User: A phenylalanine on a target helix lies among several side chains of my minibinder. The target is a cyclic nucleotide-binding domain-containing protein from Cyanobacteriota.

Target sequence: MTDLETRLRFLQEVAIFQEIEQNDFLPELAKTLEEVVFPANQTIFTKGDEGQLLYILVSGKVKVHLDDFTLAFLEPGAYFGEMALFESRPRSASATAVEESKCLVLTGEQVYQAIKESPNIALNLIRVLAQRVRKFNRLFGASEELFYLKLKKQT

Starting binder: GKVDPKKIKDNLEKVLKELLKVTKGENKKKVKYLIKRNKAIFKSVKEAGEMSGEHFDWILSLMEQIHEVLEEEDFPEEVYKYYLDAYKEQRKFL

Here is the predicted structure of the unmutated complex.
Amino acid sequence: MTDLETRLRFLQEVAIFQEIEQNDFLPELAKTLEEVVFPANQTIFTKGDEGQLLYILVSGKVKVHLDDFTLAFLEPGAYFGEMALFESRPRSASATAVEESKCLVLTGEQVYQAIKESPNIALNLIRVLAQRVRKFNRLFGASEELFYLKLKKQT
Amino acid sequence: GKVDPKKIKDNLEKVLKELLKVTKGENKKKVKYLIKRNKAIFKSVKEAGEMSGEHFDWILSLMEQIHEVLEEEDFPEEVYKYYLDAYKEQRKFL
Repeated sequence: MTDLETRLRFLQEVAIFQEIEQNDFLPELAKTLEEVVFPANQTIFTKGDEGQLLYILVSGKVKVHLDDFTLAFLEPGAYFGEMALFESRPRSASATAVEESKCLVLTGEQVYQAIKESPNIALNLIRVLAQRVRKFNRLFGASEELFYLKLKKQT
Repeated sequence: GKVDPKKIKDNLEKVLKELLKVTKGENKKKVKYLIKRNKAIFKSVKEAGEMSGEHFDWILSLMEQIHEVLEEEDFPEEVYKYYLDAYKEQRKFL
């Protein structure tokens, strides 16, 4: 359905693949990726499943949920399912297509090979983790400042 | 030390219970949602047997939403202590 050049341009916009130098690996990956279409309301994976696949949402909408509680909605360009792969753990949540959704699917071996071909993919993942720590520290600082100001008003 | 998810869960429950008592309108609806969110996240932690990086992110997002309510409301001092104690416990994951 999606031609190779369109798929390649889409992959280049996905955060994990950004800032990768021109080389042959991303075009080769684009050639080998499996494409799967999930009908509306189809569960892609269930909490507790042994998961080794990373998904990239090309079109449609996916909800990430814990039983009947929705945690988030994912839009095209998002990737998901990666933490079970990287942590070697069962899926922590379920993912379900809210509407007809097309995903590109990567195996753990394909992710590993992509990192070997372009270490910048691993650096992009590290940058996401670094942003998480910065956000956590900012929230703590903001919270301490808030509490200080409110305690000062009480005295 | 090793993070104890139950300590995080219990402290955030205390915060949310106090927020539920004092909030009205849209903030009360938000607090009811956050109570459900807290329960769902920590049920997942319990089923997994330990806290993961995904759980950390979900808890961080939850705490950010709680902080937004704390900015808009006045509360007893102990609410802030419960919130900060949850943060300090979560920090052990890092």

What surrounds that residue?

Advisor: That is the target's Phe136, on a long, largely hydrophobic helical face flanked by lysines and met by the binder's third and fourth helices. The binder's second helix covers target strands bearing Leu66, Phe69 and Leu71. Every structure and effect here is a prediction, with no measured binding behind it. Each candidate is compared with the template, meaning the best design so far.

User: The binder's Trp58, in helix 3, contacts the target's Leu66, Leu71, Ser92 and Ala93. After W58F, does it bind more or less avidly?

Advisor: More avidly, the prediction suggests, so this becomes the template. Phe58 keeps Leu71 and Ala93, while the binder's Ile41 reaches Leu66, and its Ser52 and Glu54 gain hydrogen bonds to Ser92. The smaller ring may let its neighbours settle closer.

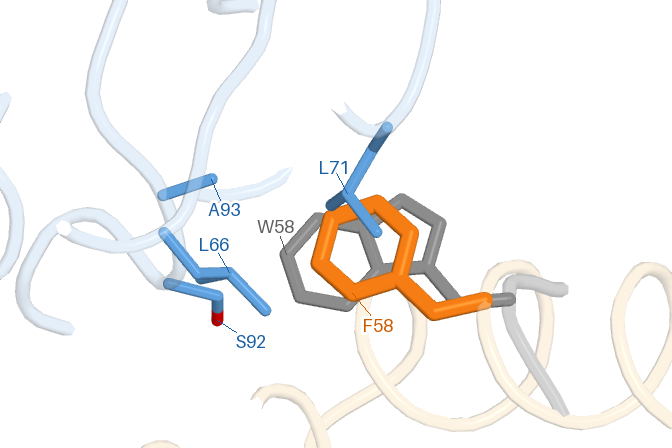
W58F beside the target's Leu66, Leu71, Ser92 and Ala93, with the old side chain gray, the new one orange and target residues blue. Throughout, dashed lines are the polar contacts of just the one model drawn; the text goes by what most predictions agree on, which may be fewer bonds.

User: Leu84, in binder helix 4, touches the target's Ser143 and Phe147. What's L84F likely to do to binding?

Advisor: Likely diminish it, according to the prediction. Phe84 gives up both contacts and meets Glu144 instead. The rigid ring probably cannot fit where leucine does, so Leu84 stays.

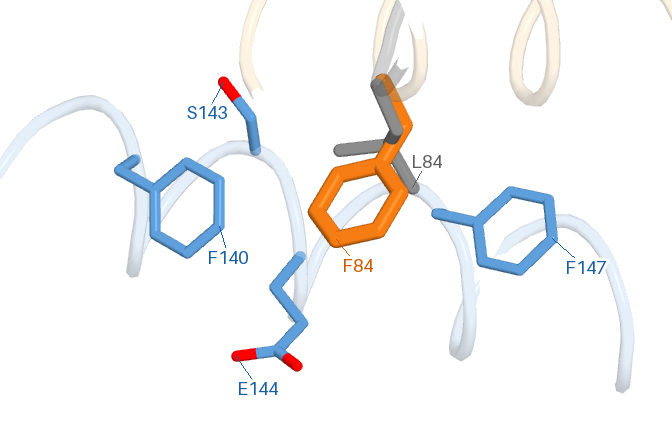
L84F with the target's Phe140, Ser143, Glu144 and Phe147.

User: Glu64, in binder helix 3, forms a salt bridge with the target's Lys135 and lies against Leu139. Would E64K strengthen the grip?

Advisor: No, the predicted grip weakens. Lys64 loses the bridge and only grazes Leu139. Two positive charges now lie close together, which probably outweighs the contacts gained elsewhere.

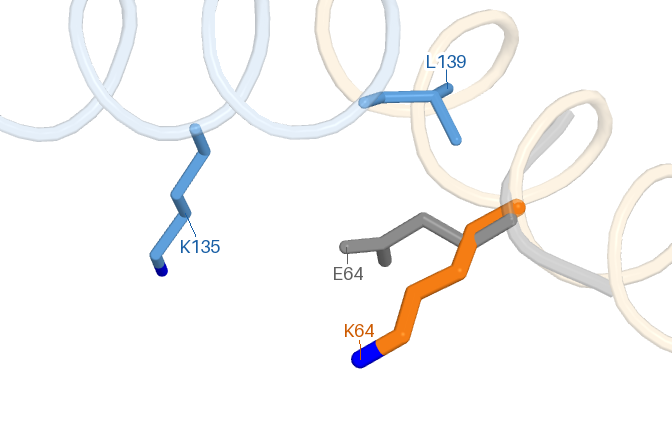
E64K with the target's Lys135 and Leu139.

User: The binder's terminal Leu94 rests on the target's Phe136. Does binding get worse or better with L94Q?

Advisor: Most likely neither, going by the prediction, and the template stands. Gln94 makes no lasting target contact, though the binder's Tyr87 gains a hydrogen bond to Asn137. A contact at the loose end of the chain may be worth little.

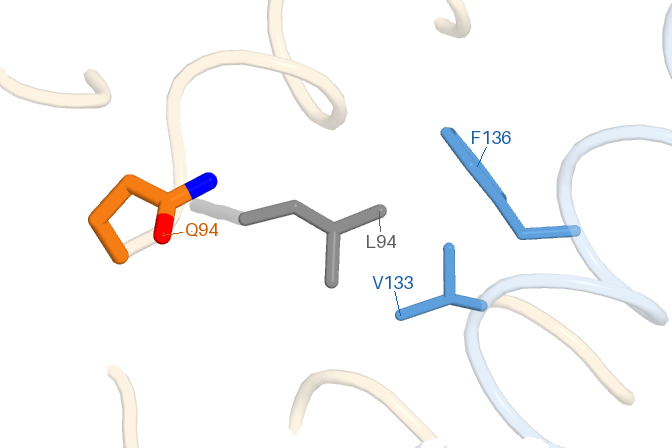
L94Q with the target's Val133 and Phe136.

User: Ile41, in binder helix 2, sits against the target's Leu66. Does binding survive I41R intact?

Advisor: No, it is predicted to weaken sharply. The complex cannot be modelled with confidence, so there are no new contacts to interpret. Plausibly a long, charged side chain cannot be accommodated in this hydrophobic spot.

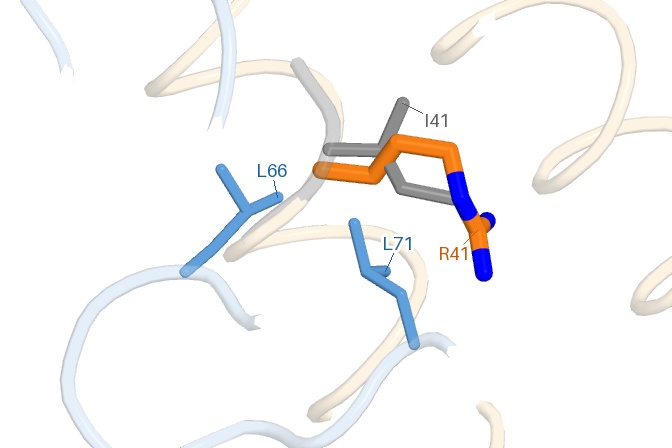
I41R with the target's Leu66 and Leu71.

User: Lys43, in the same helix, forms a salt bridge with the target's Asp67. How does K43L change affinity?

Advisor: It probably lowers it, as modelled. Leu43 finds no stable partner, and the binder's Arg37 loses Phe69. Leucine cannot pair with a carboxylate, so the missing bridge is a likely cause.

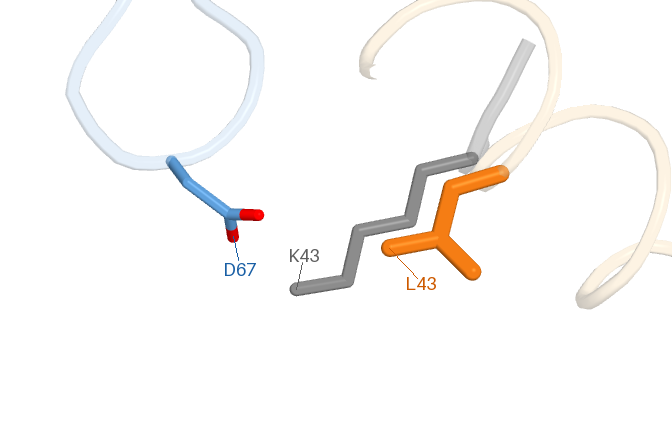
K43L with the target's Asp67.

User: Met51, in a binder loop, just brushes the target's Arg89. After M51L, is binding more or less avid?

Advisor: Apparently neither; predicted binding looks unchanged, and Met51 stays. Leu51 hydrogen-bonds to Arg89 through its backbone, which needs no particular side chain and may explain the indifference.

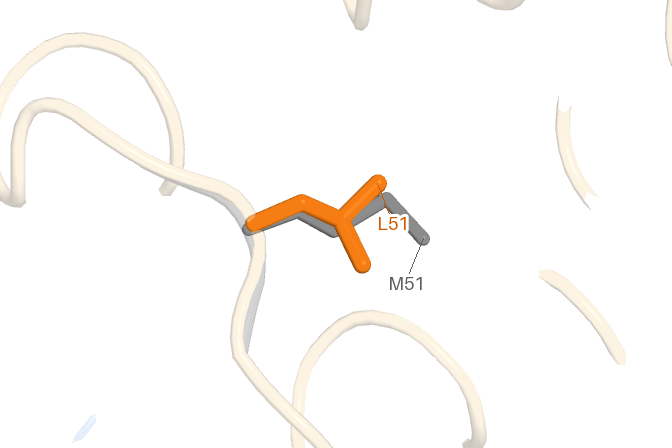
M51L, with no target residue near enough to be drawn.

User: The template's Phe58 contacts the target's Leu71 and Ala93. What's F58L likely to do?

Advisor: Likely diminish binding greatly, by the prediction. Leu58 retains Leu71 but no longer reaches Ala93. Taken with the tryptophan result, this suggests a closely sized pocket that leucine underfills and tryptophan crowds.

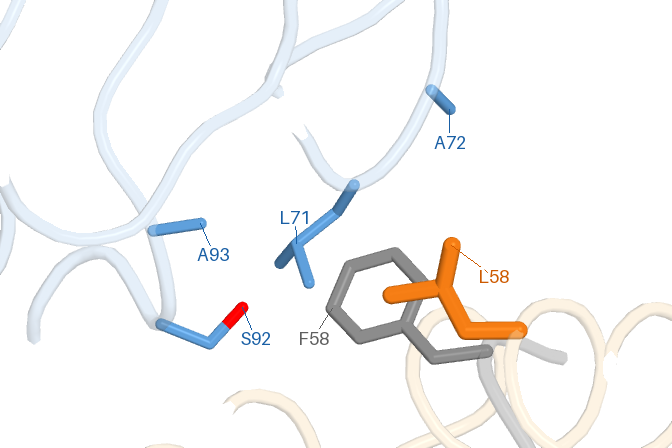
F58L with the target's Leu71, Ala72, Ser92 and Ala93.

User: Glu77, in binder helix 4, lies against the target's Phe147 and Leu151. Would E77I strengthen the binder's hold?

Advisor: Yes, it strengthens predicted binding and joins the template. Ile77 keeps both neighbours and adds Lys150 and Gln154, while the binder's Leu84 gains Phe140. A nonpolar side chain probably suits this greasy patch better than a carboxylate, which is costly to shield from water.

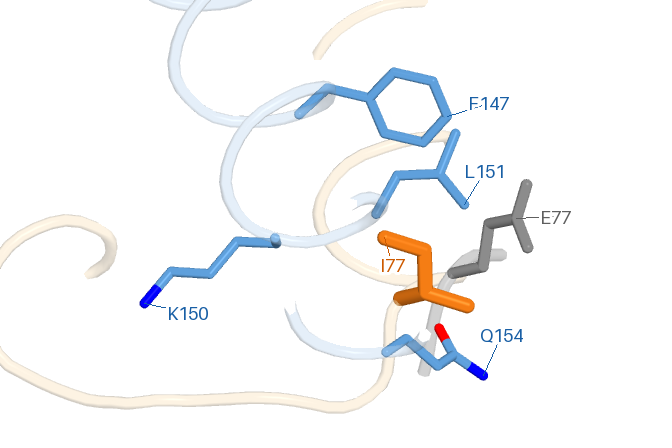
E77I with the target's Phe147, Lys150, Leu151 and Gln154.

User: His67, in binder helix 3, now touches the target's Ala142. Is binding worse or better with the H67F variant?

Advisor: Most likely worse, the prediction says, so His67 remains. Phe67 touches Leu139, Ser143 and Leu146 as well as Ala142, although the binder's Leu60 loses Leu139. The contacts do not readily explain the decline; touching more residues is no guarantee of a better fit.

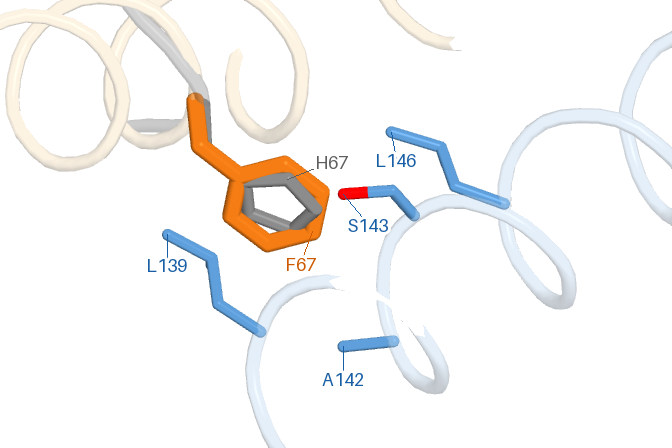
H67F with the target's Leu139, Ala142, Ser143 and Leu146.

User: Tyr87, in binder helix 4, meets the target's Phe136, Leu139, Phe140 and Ser143. Does binding survive Y87L intact?

Advisor: Yes, and it is predicted to improve, making this the template. Leu87 keeps the hydrophobic partners and lets go of Ser143, while the binder's His67 regains Leu139 and Ser143. A compact side chain without a hydroxyl may let the helices nest more comfortably.

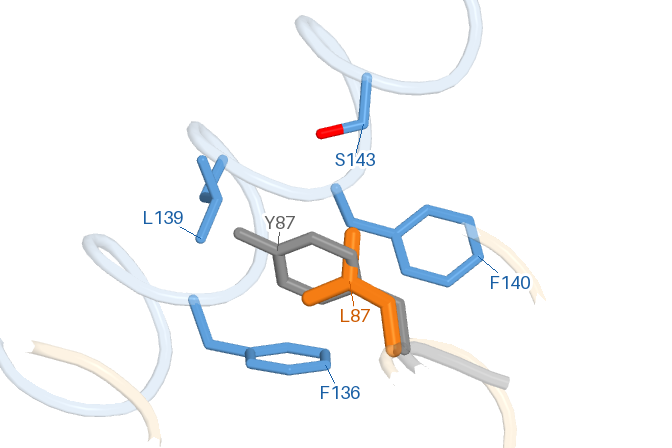
Y87L with the target's Phe136, Leu139, Phe140 and Ser143.

User: With Leu87 against the target's Phe136, Leu139 and Phe140, how does L87R change affinity?

Advisor: It probably lowers the computed affinity. Arg87 still reaches Leu139 and Phe140 but loses Phe136. Like tyrosine, it brings a polar tip to a patch that seems to prefer plain hydrocarbon.

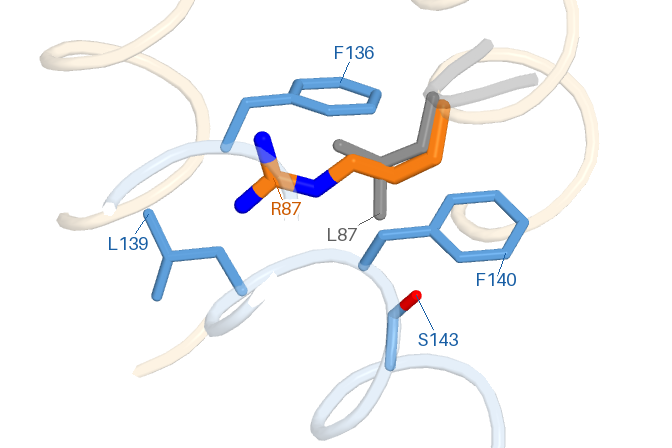
L87R with the target's Phe136, Leu139, Phe140 and Ser143.

User: The binder's Ile77 contacts the target's Phe147, Lys150, Leu151 and Gln154. Does I77F make it bind more or less avidly?

Advisor: Apparently neither; modelled binding is about the same, and Ile77 stays. Phe77 touches the same residues. Hydrophobic character seems to matter more here than exact shape.

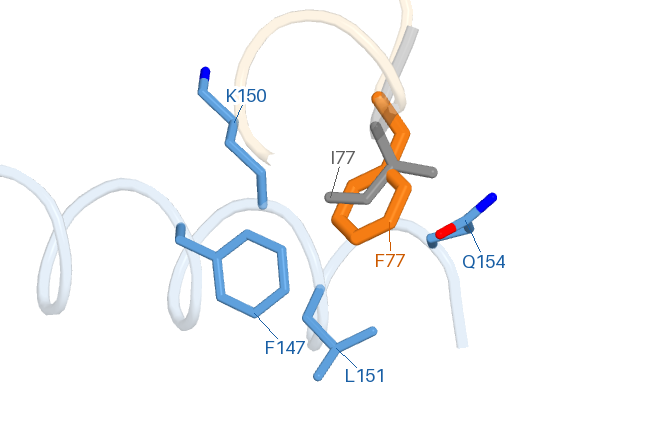
I77F with the target's Phe147, Lys150, Leu151 and Gln154.

User: Leu94 still rests on the target's Phe136 at the binder's tail. What's L94M likely to do?

Advisor: Likely nothing, as predicted binding hardly moves. Met94 keeps Phe136 and adds Val133, but does not replace Leu94. Since glutamine is also tolerated, this position probably contributes little.

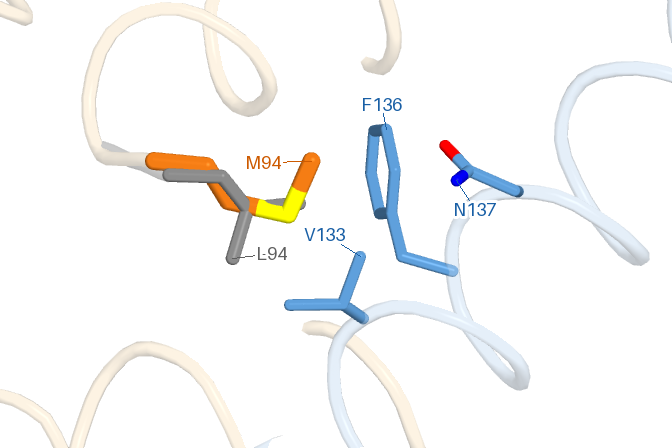
L94M with the target's Val133, Phe136 and Asn137.

User: Arg91, in binder helix 4, lies along the target's Phe136 and Phe140. Would R91P strengthen the grip?

Advisor: No, the computed grip is far weaker. Pro91 has no persistent target contact, the binder's Phe56 loses Arg132 and Phe136, and its Phe58 loses Ser92. Proline lacks both arginine's reach and the backbone NH a helix needs, so lost contacts and a distorted helix may each contribute.

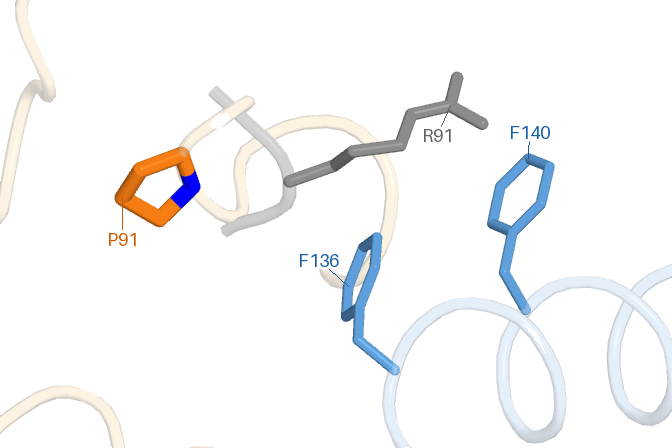
R91P with the target's Phe136 and Phe140.

User: Tyr83, also in helix 4, touches the target's Ser143. Does binding get worse or better with Y83F?

Advisor: Most likely neither, in the prediction, so the template is unchanged. Phe83 makes the same contact, suggesting that the hydroxyl is dispensable.

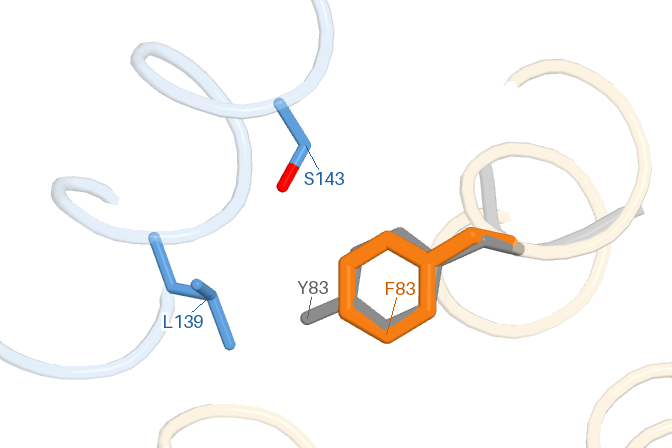
Y83F with the target's Leu139 and Ser143.

User: Asp74, in a binder loop, forms salt bridges with the target's Lys150 and Lys153. Does binding survive D74E intact?

Advisor: Yes, it is predicted to remain intact, with no clear gain, so Asp74 stays. Glu74 preserves both bridges and also leans against Lys150. The flexible lysines can probably adjust to either length of acid.

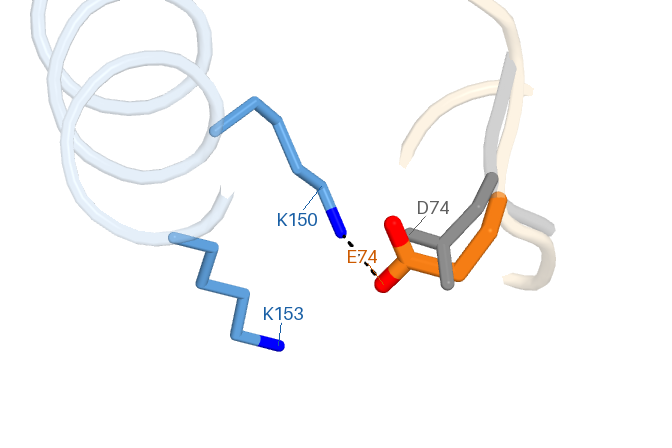
D74E with the target's Lys150 and Lys153.

User: Lys88, in binder helix 4, rests against the target's Phe140. How does K88R change affinity?

Advisor: It probably leaves predicted affinity unchanged, and Lys88 is kept. Arg88 also meets Phe140, with small gains and losses elsewhere. Either long, basic side chain seems able to lie along the ring.

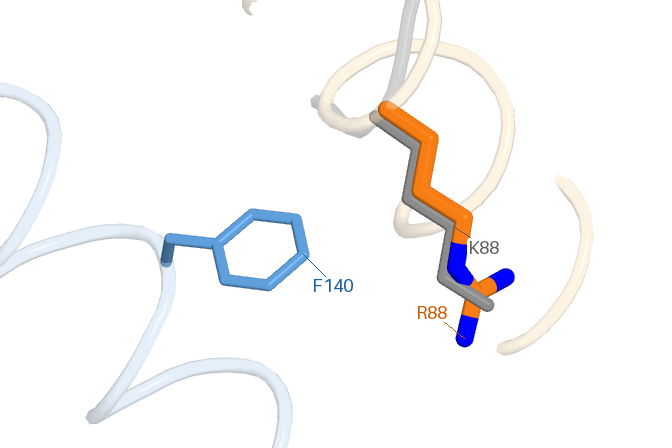
K88R with the target's Phe140.

User: Which design comes out best overall?

Advisor: The template carrying W58F, E77I and Y87L. It is predicted to bind far better than the starting binder, and its interface is modelled with confidence.

Its sequence is: GKVDPKKIKDNLEKVLKELLKVTKGENKKKVKYLIKRNKAIFKSVKEAGEMSGEHFDFILSLMEQIHEVLEEEDFPIEVYKYYLDALKEQRKFL

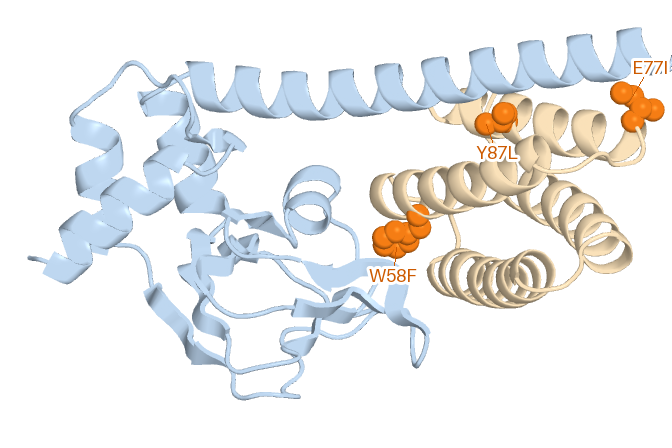
The whole final complex, with the target pale blue, the binder pale orange and the side chains that differ from the start as orange spheres.

User: So what does this target want from a binder?

Advisor: The predictions favor hydrophobic side chains of the right size. On the strand side, that means binder Phe58 against the target's Leu71, Ser92 and Ala93, and Ile41 against Leu66. Along the target helix, they favor Leu87 among Phe136, Leu139 and Phe140, Leu84 beside Phe147, and isoleucine or phenylalanine at position 77, by Phe147 and Leu151. The long side chain of Arg91 covers Phe136 and Phe140.

Around these, they favor complementary charges: binder Lys43 opposite Asp67 and Glu64 opposite Lys135. Either acid serves at position 74, facing Lys150 and Lys153, and binder positions 51, 83, 88 and 94 tolerate the mutations tried.

They argue against arginine at binder position 41 or 87, breaking the salt bridges at 43 and 64, leucine or tryptophan at 58, phenylalanine at 67 or 84, and proline at 91.